User: The target is the molybdopterin synthase sulfur carrier subunit from Euwallacea: MVVKVKLLLFARARELAGKSVDTLILPDALSCHNLLEIIVKQYSLQQIKSNILISVNQDLCHIEDHLSLSEGDEVAIIPPLSGG

The starting binder is a nanobody: QVQLVESGGGSVQAGGSLRLSCAASGQFRSILDAGWFRQAPGKEREGVAALFPAIDYTYYADSVKGRFTVSLDNAKNTVYLQMNSLKPEDTALYYCAAKVRLSSGSSPRGTSLYWGQGTQVTVSA

In silico complex, binder last:
Amino acid sequence: MVVKVKLLLFARARELAGKSVDTLILPDALSCHNLLEIIVKQYSLQQIKSNILISVNQDLCHIEDHLSLSEGDEVAIIPPLSGG
Amino acid sequence: QVQLVESGGGSVQAGGSLRLSCAASGQFRSILDAGWFRQAPGKEREGVAALFPAIDYTYYADSVKGRFTVSLDNAKNTVYLQMNSLKPEDTALYYCAAKVRLSSGSSPRGTSLYWGQGTQVTVSA
């Protein structure tokens, strides 16, 4: 099935994407790697791709993890803090 | 602005076929992903078929697998839904949705999700 999720973009990701909040329609089953690929392409985040973290409902997603998403889930794009 | 316009709906007898089109127009660079949703009276909207090209994946609802085919023609900025072997339970208002990359010049400026207004499909027994 496909589900609608809330996307949050912080710090450098927000600056590159030009927005802090958006909506995504995604497969309800996908790897964290595939989720990263979709988001990087859609929000032009290639510059920071290797350094960003993704969380789903505040749980960090490891690259090999398989995700089960539900309608209304919250996906956050968290780049590393520079200088800190 | 970007606008999605569906066409190709109509009435057909069970076992028949229809092809829906969703044409995207306006100022944008590309379609990133797209899909078809449907809503029958008194029911919640459900995803029917969707394309996720970044990961080479196509989704189909179990109820339509083997009967429906979704495709994207990038040259025409048009998303299609080929519906074969139609059943009365396929009767619904069909909507397209597309995530597009907005651009009016040399570089893209973010993305946006757009919905069409829907096209009616009615399948009689």

Where do they meet?

Expert: Every structure and outcome here is computed, and none is measured. Numbering runs sequentially along each chain, without an antibody scheme.

The site spans target strands and a helix. On the strands, target V2, I25, L26 and P27 form a nonpolar patch, covered by binder framework residues F37 and W115, CDR2 residues F52, Y57 and Y59, and CDR3 residue L113. Binder L32, D33, A54, I55 and R101 meet the helix, while binder K99 links target D22, T23 and Y43.

User: With this as the parent, what do binder replacements F52→I and T111→Y do?

Expert: They are predicted to impair binding greatly. F52 lies against target V2, I25, L26 and P27, and the backbone of T111 in CDR3 hydrogen-bonds to target K19. The variant cannot be placed reliably, so its contacts are unknown, but isoleucine may cover too little of the patch.

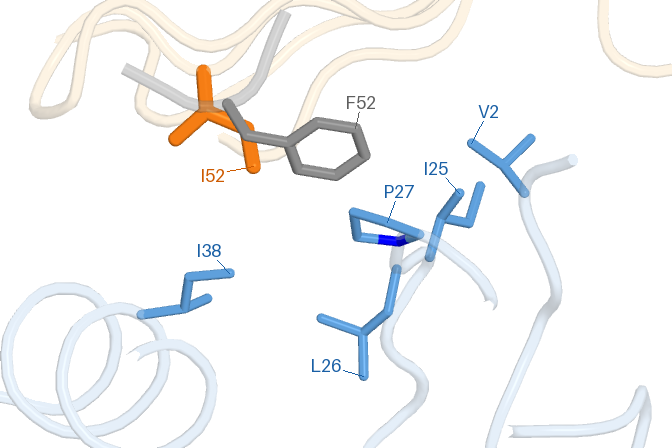
F52→I overlaid on the parent's pose near target V2, I25 and P27, with the old side chain gray, the new one orange and target residues blue. These views use one predicted model apiece and draw its polar contacts as dashes; a bond that most other predictions lack is treated as absent in the text.

User: What about F52→M with Y59→V?

Expert: This pair is also predicted to impair binding greatly. It removes two rings that touch target V2, one of which, Y59, also meets target M1. No dependable pose emerges, suggesting that nonpolar character alone may not be enough here.

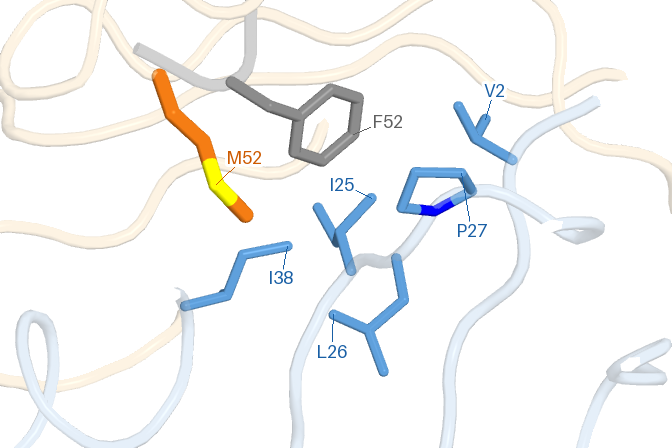
F52→M beside target V2, I25, L26 and P27.

User: And D33→H with A54→E?

Expert: The variant is predicted to impair binding severely. In the parent, D33 in CDR1 hydrogen-bonds to target Q42, and A54 in CDR2 rests against target I38 and K41. Glutamate could in principle pair with that lysine, but the new arrangement is unresolved, and either larger side chain may crowd the helix.

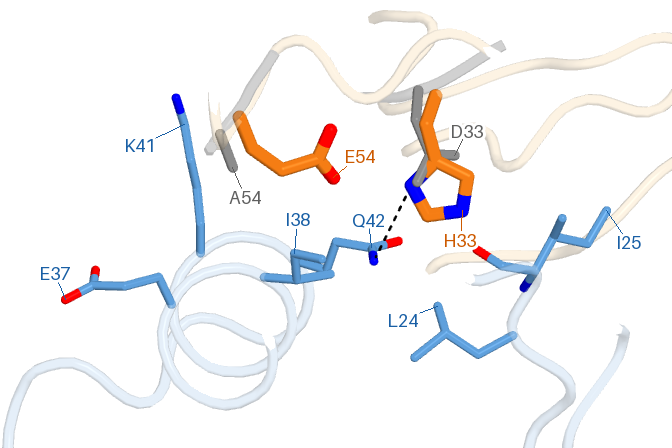
A54→E and D33→H near target I38, K41 and Q42.

User: How do A54→W and T111→Y fare?

Expert: Together they are predicted to impair binding sharply. Large rings replace a methyl group beside target I38 and a small side chain near target K19. Crowding is plausible, though there is no trustworthy pose to confirm it.

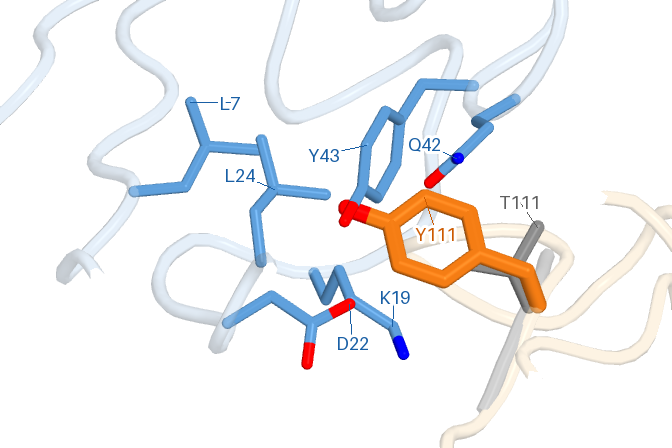
T111→Y overlaid on the parent's pose near target K19, D22 and Y43.

User: What follows from D33→I and L113→M?

Expert: Binding is predicted to be greatly impaired. Isoleucine cannot make the side-chain hydrogen bond to target Q42, and methionine is more flexible than the leucine lying against target I25. Either could contribute, as the variant's placement is uncertain.

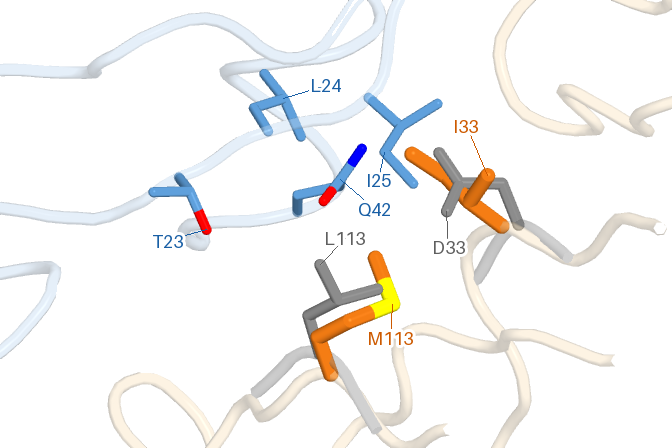
D33→I and L113→M beside target I25 and Q42.

User: And Y57→L with L113→E?

Expert: These are predicted to impair binding, though less drastically. Y57 covers target P27, and L113 covers target I25. The new contacts are unclear, but a charge against that nonpolar isoleucine would probably be costly.

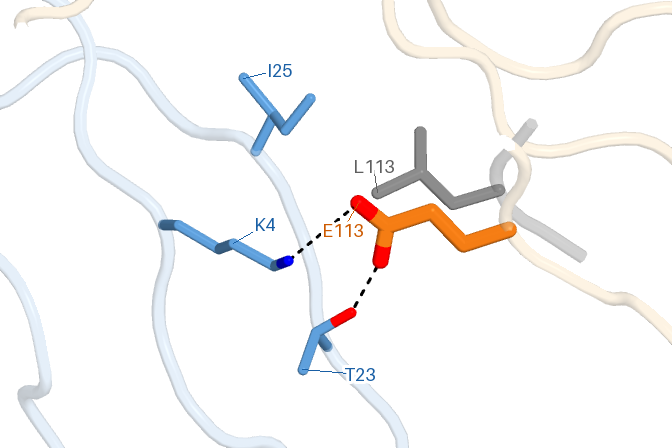
L113→E near target K4, T23 and I25.

User: What do A54→Y and R101→N do?

Expert: They are predicted to impair binding greatly. Both parent residues meet target K41, with R101 in CDR3 hydrogen-bonding to its backbone. The variant has no settled position; asparagine may be too short for that bond, or tyrosine too bulky for the helix.

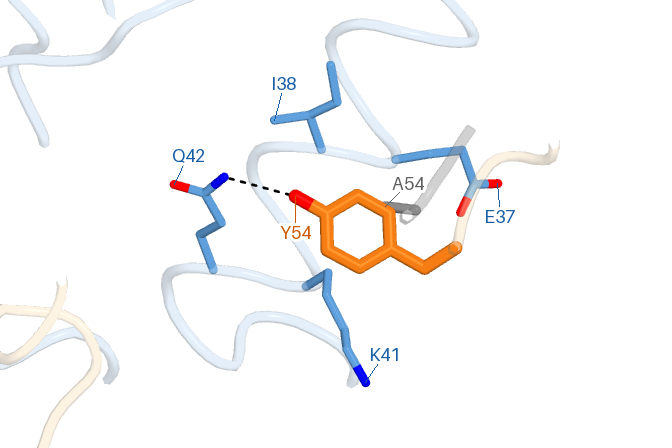
A54→Y beside target E37, I38, K41 and Q42.

User: How about F52→V with R101→Q?

Expert: A large impairment of binding is predicted. Valine offers target V2 and P27 much less surface than phenylalanine, and glutamine has less reach toward the backbone of target K41. Without a reliable pose, both remain possible explanations.

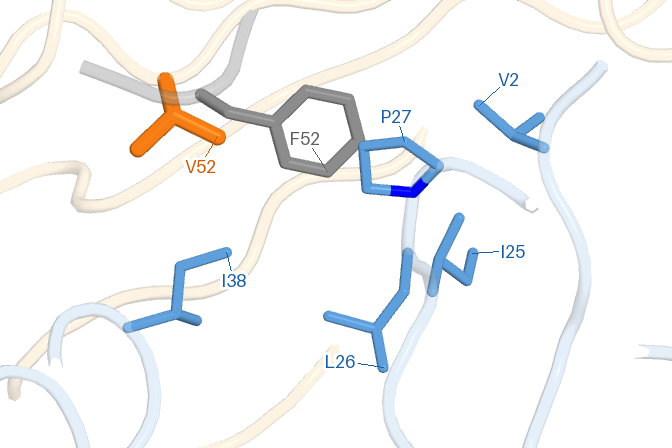
F52→V overlaid on the parent's pose near target V2, I25, L26 and P27.

User: And Y57→D with Y59→I?

Expert: Replacing both is predicted to impair binding severely. The two tyrosines cover target M1, V2 and P27. Their replacements cannot be located with confidence, but broad rings probably suit this nonpolar surface better than smaller or charged groups.

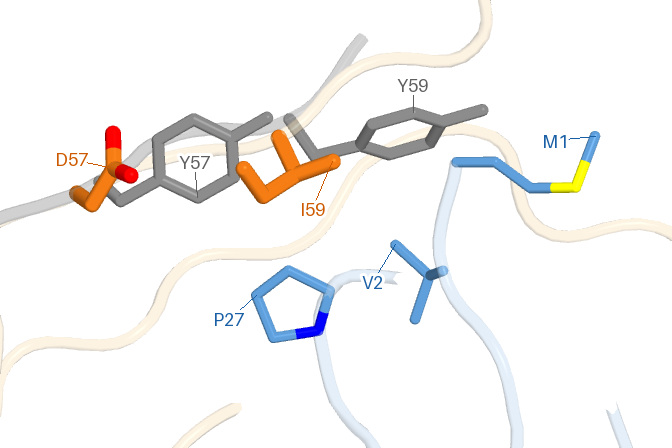
Y59→I and Y57→D near target M1, V2 and P27.

User: What happens with A54→G and Y57→R?

Expert: This variant is predicted to impair binding greatly. Glycine removes the methyl group touching target I38 and K41, and arginine puts a flexible, charged chain where a ring met target P27. Lost packing may be responsible, although the new geometry is uncertain.

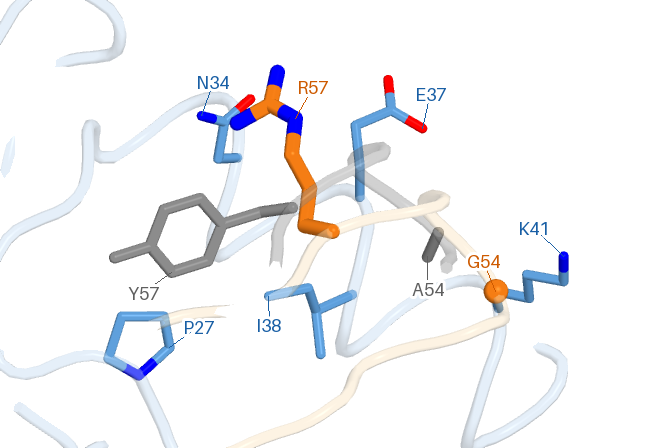
Y57→R and A54→G near target P27, I38 and K41.

User: What about D33→S with S103→L?

Expert: The pair is predicted to improve binding, and this variant becomes the parent. The hydrogen bond from D33 to target Q42 gives way to a glancing contact from serine, and binder F52 loses its contact with target I25. Position 103 in CDR3 has no lasting target contact before or after.

These contacts do not explain the gain. Removing a partly buried charge might help, but the two replacements' effects cannot be separated.

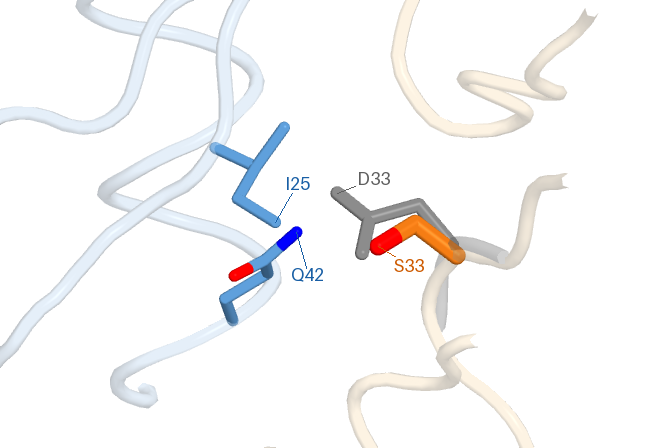
D33→S beside target I25 and Q42.

User: On that parent, what do A54→K and Y59→H do?

Expert: They are predicted to impair binding greatly. Lysine keeps alanine's contact with target K41 but loses target I38. Histidine trades packing against target M1 and V2 for contact with target P27 and hydrogen bonds to target D28 and the M1 backbone.

Elsewhere, binder G47 and A50 gain contact with target V2, and binder F52 loses that residue while regaining target I25. Binder I55 leaves target N34, and binder W115 leaves target I25. The added hydrogen bonds apparently do not repay the disturbed packing.

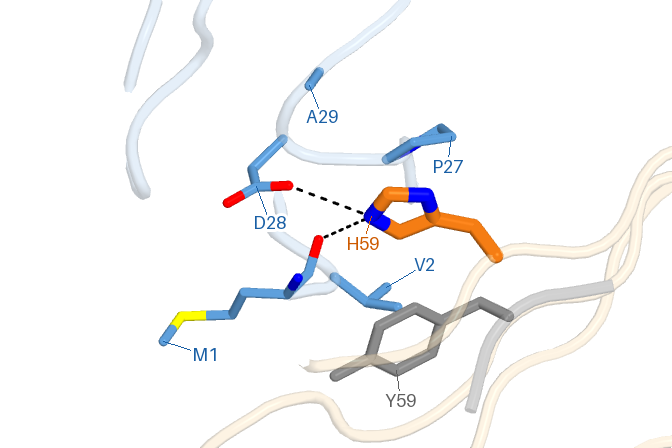
Y59→H near target M1, V2, P27 and D28.

User: And I55→L with Y57→K?

Expert: The prediction is severely impaired binding. I55 in CDR2 fits against target N34 and I38, while Y57 covers target P27. No clear pose results. Leucine's different branching could matter, as could exchanging the ring for a charge.

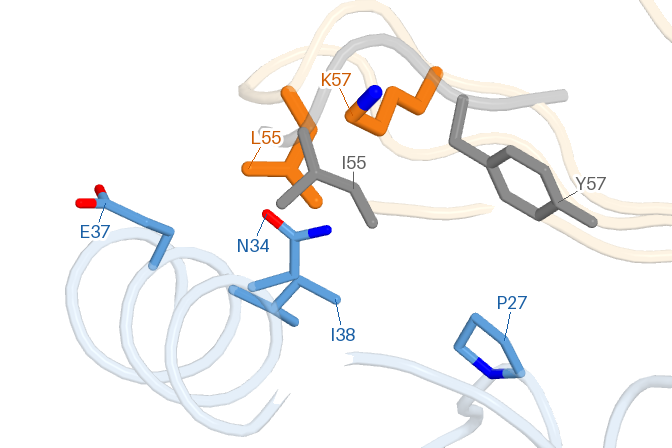
I55→L and Y57→K beside target P27, N34 and I38.

User: How do R101→S and T111→N fare?

Expert: These replacements are predicted to impair binding sharply. In this parent, R101 hydrogen-bonds to the backbone of target K41, and T111 to target K19 and D22. Serine probably cannot span arginine's distance, but the variant's contacts are undetermined.

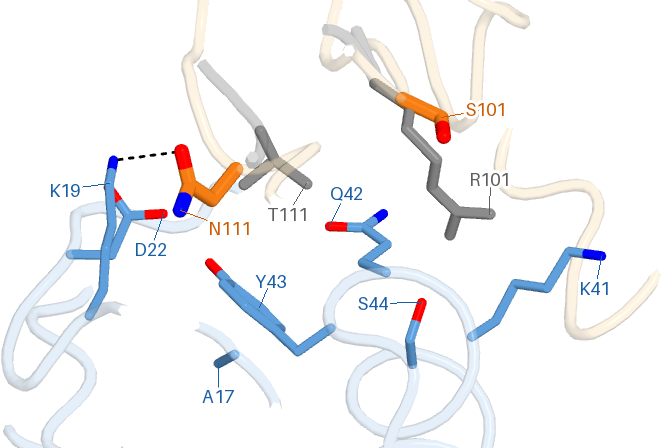
T111→N and R101→S near target K19, D22 and K41.

User: What about S33→I with Y59→R?

Expert: Together they are predicted to impair binding greatly. S33 only grazes target Q42, whereas Y59 lies against target M1 and V2. The modelled complex is unreliable; isoleucine may be too bulky, and arginine may replace the ring poorly.

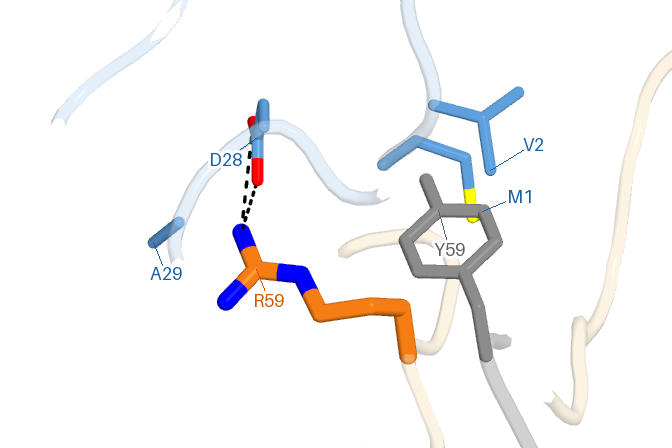
Y59→R near target M1, V2 and D28.

User: And L32→R with R109→N?

Expert: Binding is predicted to be severely impaired. L32 in CDR1 leans on target Q42, and R109 in CDR3 hydrogen-bonds to the backbone of target E15. Added charge at the first position or lost reach at the second could be the cause, with no dependable pose to decide.

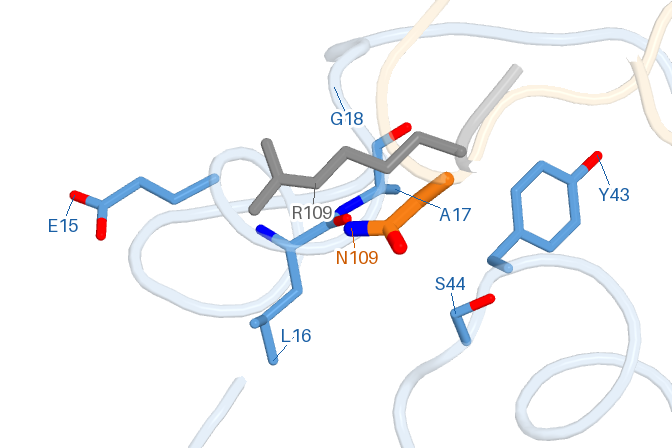
R109→N overlaid on the parent's pose near target E15, L16 and A17.

User: What do T58→I and K99→Q do?

Expert: They are predicted to improve binding greatly, making this variant the parent. K99 in CDR3 forms a salt bridge with target D22 and hydrogen bonds to target Y43 and the T23 backbone. Glutamine instead lies against target L24 and I25 and hydrogen-bonds to the latter's backbone. Position 58 in CDR2 has no persistent target contact in either form.

Binder L32 gains contact with target K41, the binder's V100 backbone bonds to target Q42, and binder S112 bonds to target D22, while binder T111 loses its backbone bond to target K19. A neutral amide may be easier to bury along this strand than a charged lysine, although an indirect contribution from I58 remains possible.

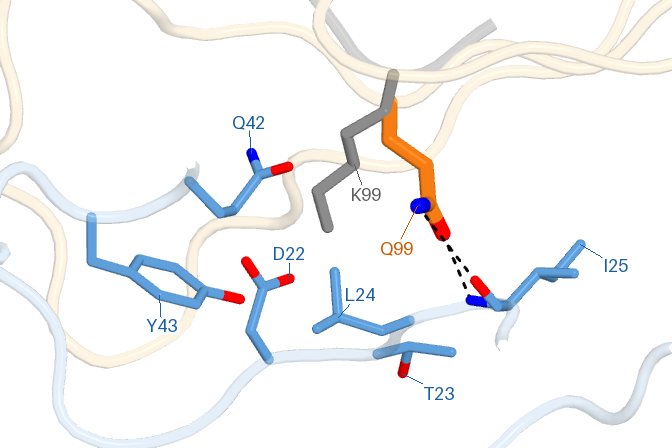
K99→Q beside target D22, T23, L24, I25 and Y43.

User: How about T111→S with S112→L?

Expert: This pair is predicted to impair binding greatly. Position 111 only brushes target K19 and D22 either way. S112 in CDR3 hydrogen-bonds to target D22 and Q42, whereas leucine simply rests against target Q42 and Y43. Binder A54 also loses target I38. The lost hydrogen bonds seem the likeliest cause, though neither replacement is tested alone.

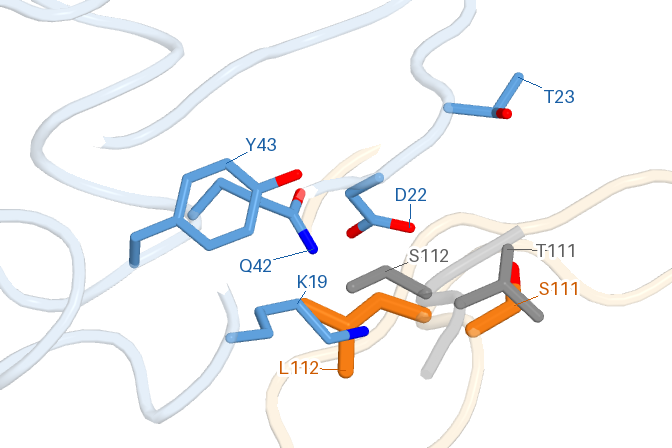
S112→L and T111→S near target K19, D22, Q42 and Y43.

User: Which design is best overall, and what does this target want?

Expert: The best carries D33→S, T58→I, K99→Q and S103→L, which together are predicted to improve binding greatly over the start, with a confidently modelled interface. Its sequence is: QVQLVESGGGSVQAGGSLRLSCAASGQFRSILSAGWFRQAPGKEREGVAALFPAIDYIYYADSVKGRFTVSLDNAKNTVYLQMNSLKPEDTALYYCAAQVRLLSGSSPRGTSLYWGQGTQVTVSA

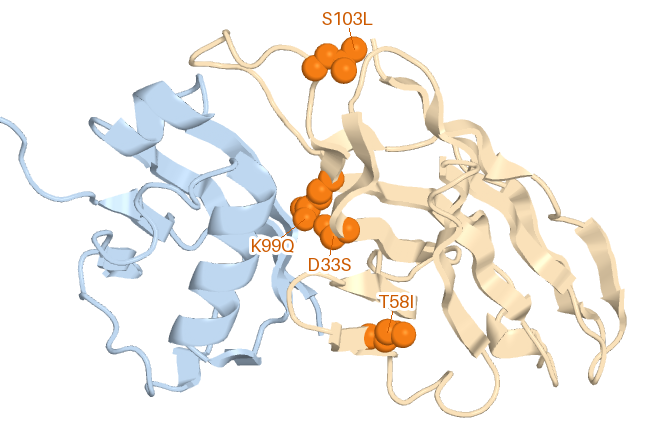
The whole final complex, with the target pale blue, the binder pale orange and side chains that differ from the start as orange spheres.

The predictions favor broad nonpolar cover over target M1, V2 and I25 to P27, supplied by aromatic binder residues F37, F52, Y57, Y59 and W115 alongside L113. Against the target helix, they favor keeping the binder's aliphatic L32 and I55 and small A54, with serine at 33. For polar contacts, they favor neutral binder Q99 at the target I25 backbone, the binder's V100 backbone at target Q42, and the small hydroxyl of binder S112 between target D22 and Q42.

They disfavor variants that remove the CDR2 rings, resize A54, put bulk at 33 or 112, shorten R101 or add charge at 113. Because every variant pairs two replacements, these preferences for individual binder positions remain inferences.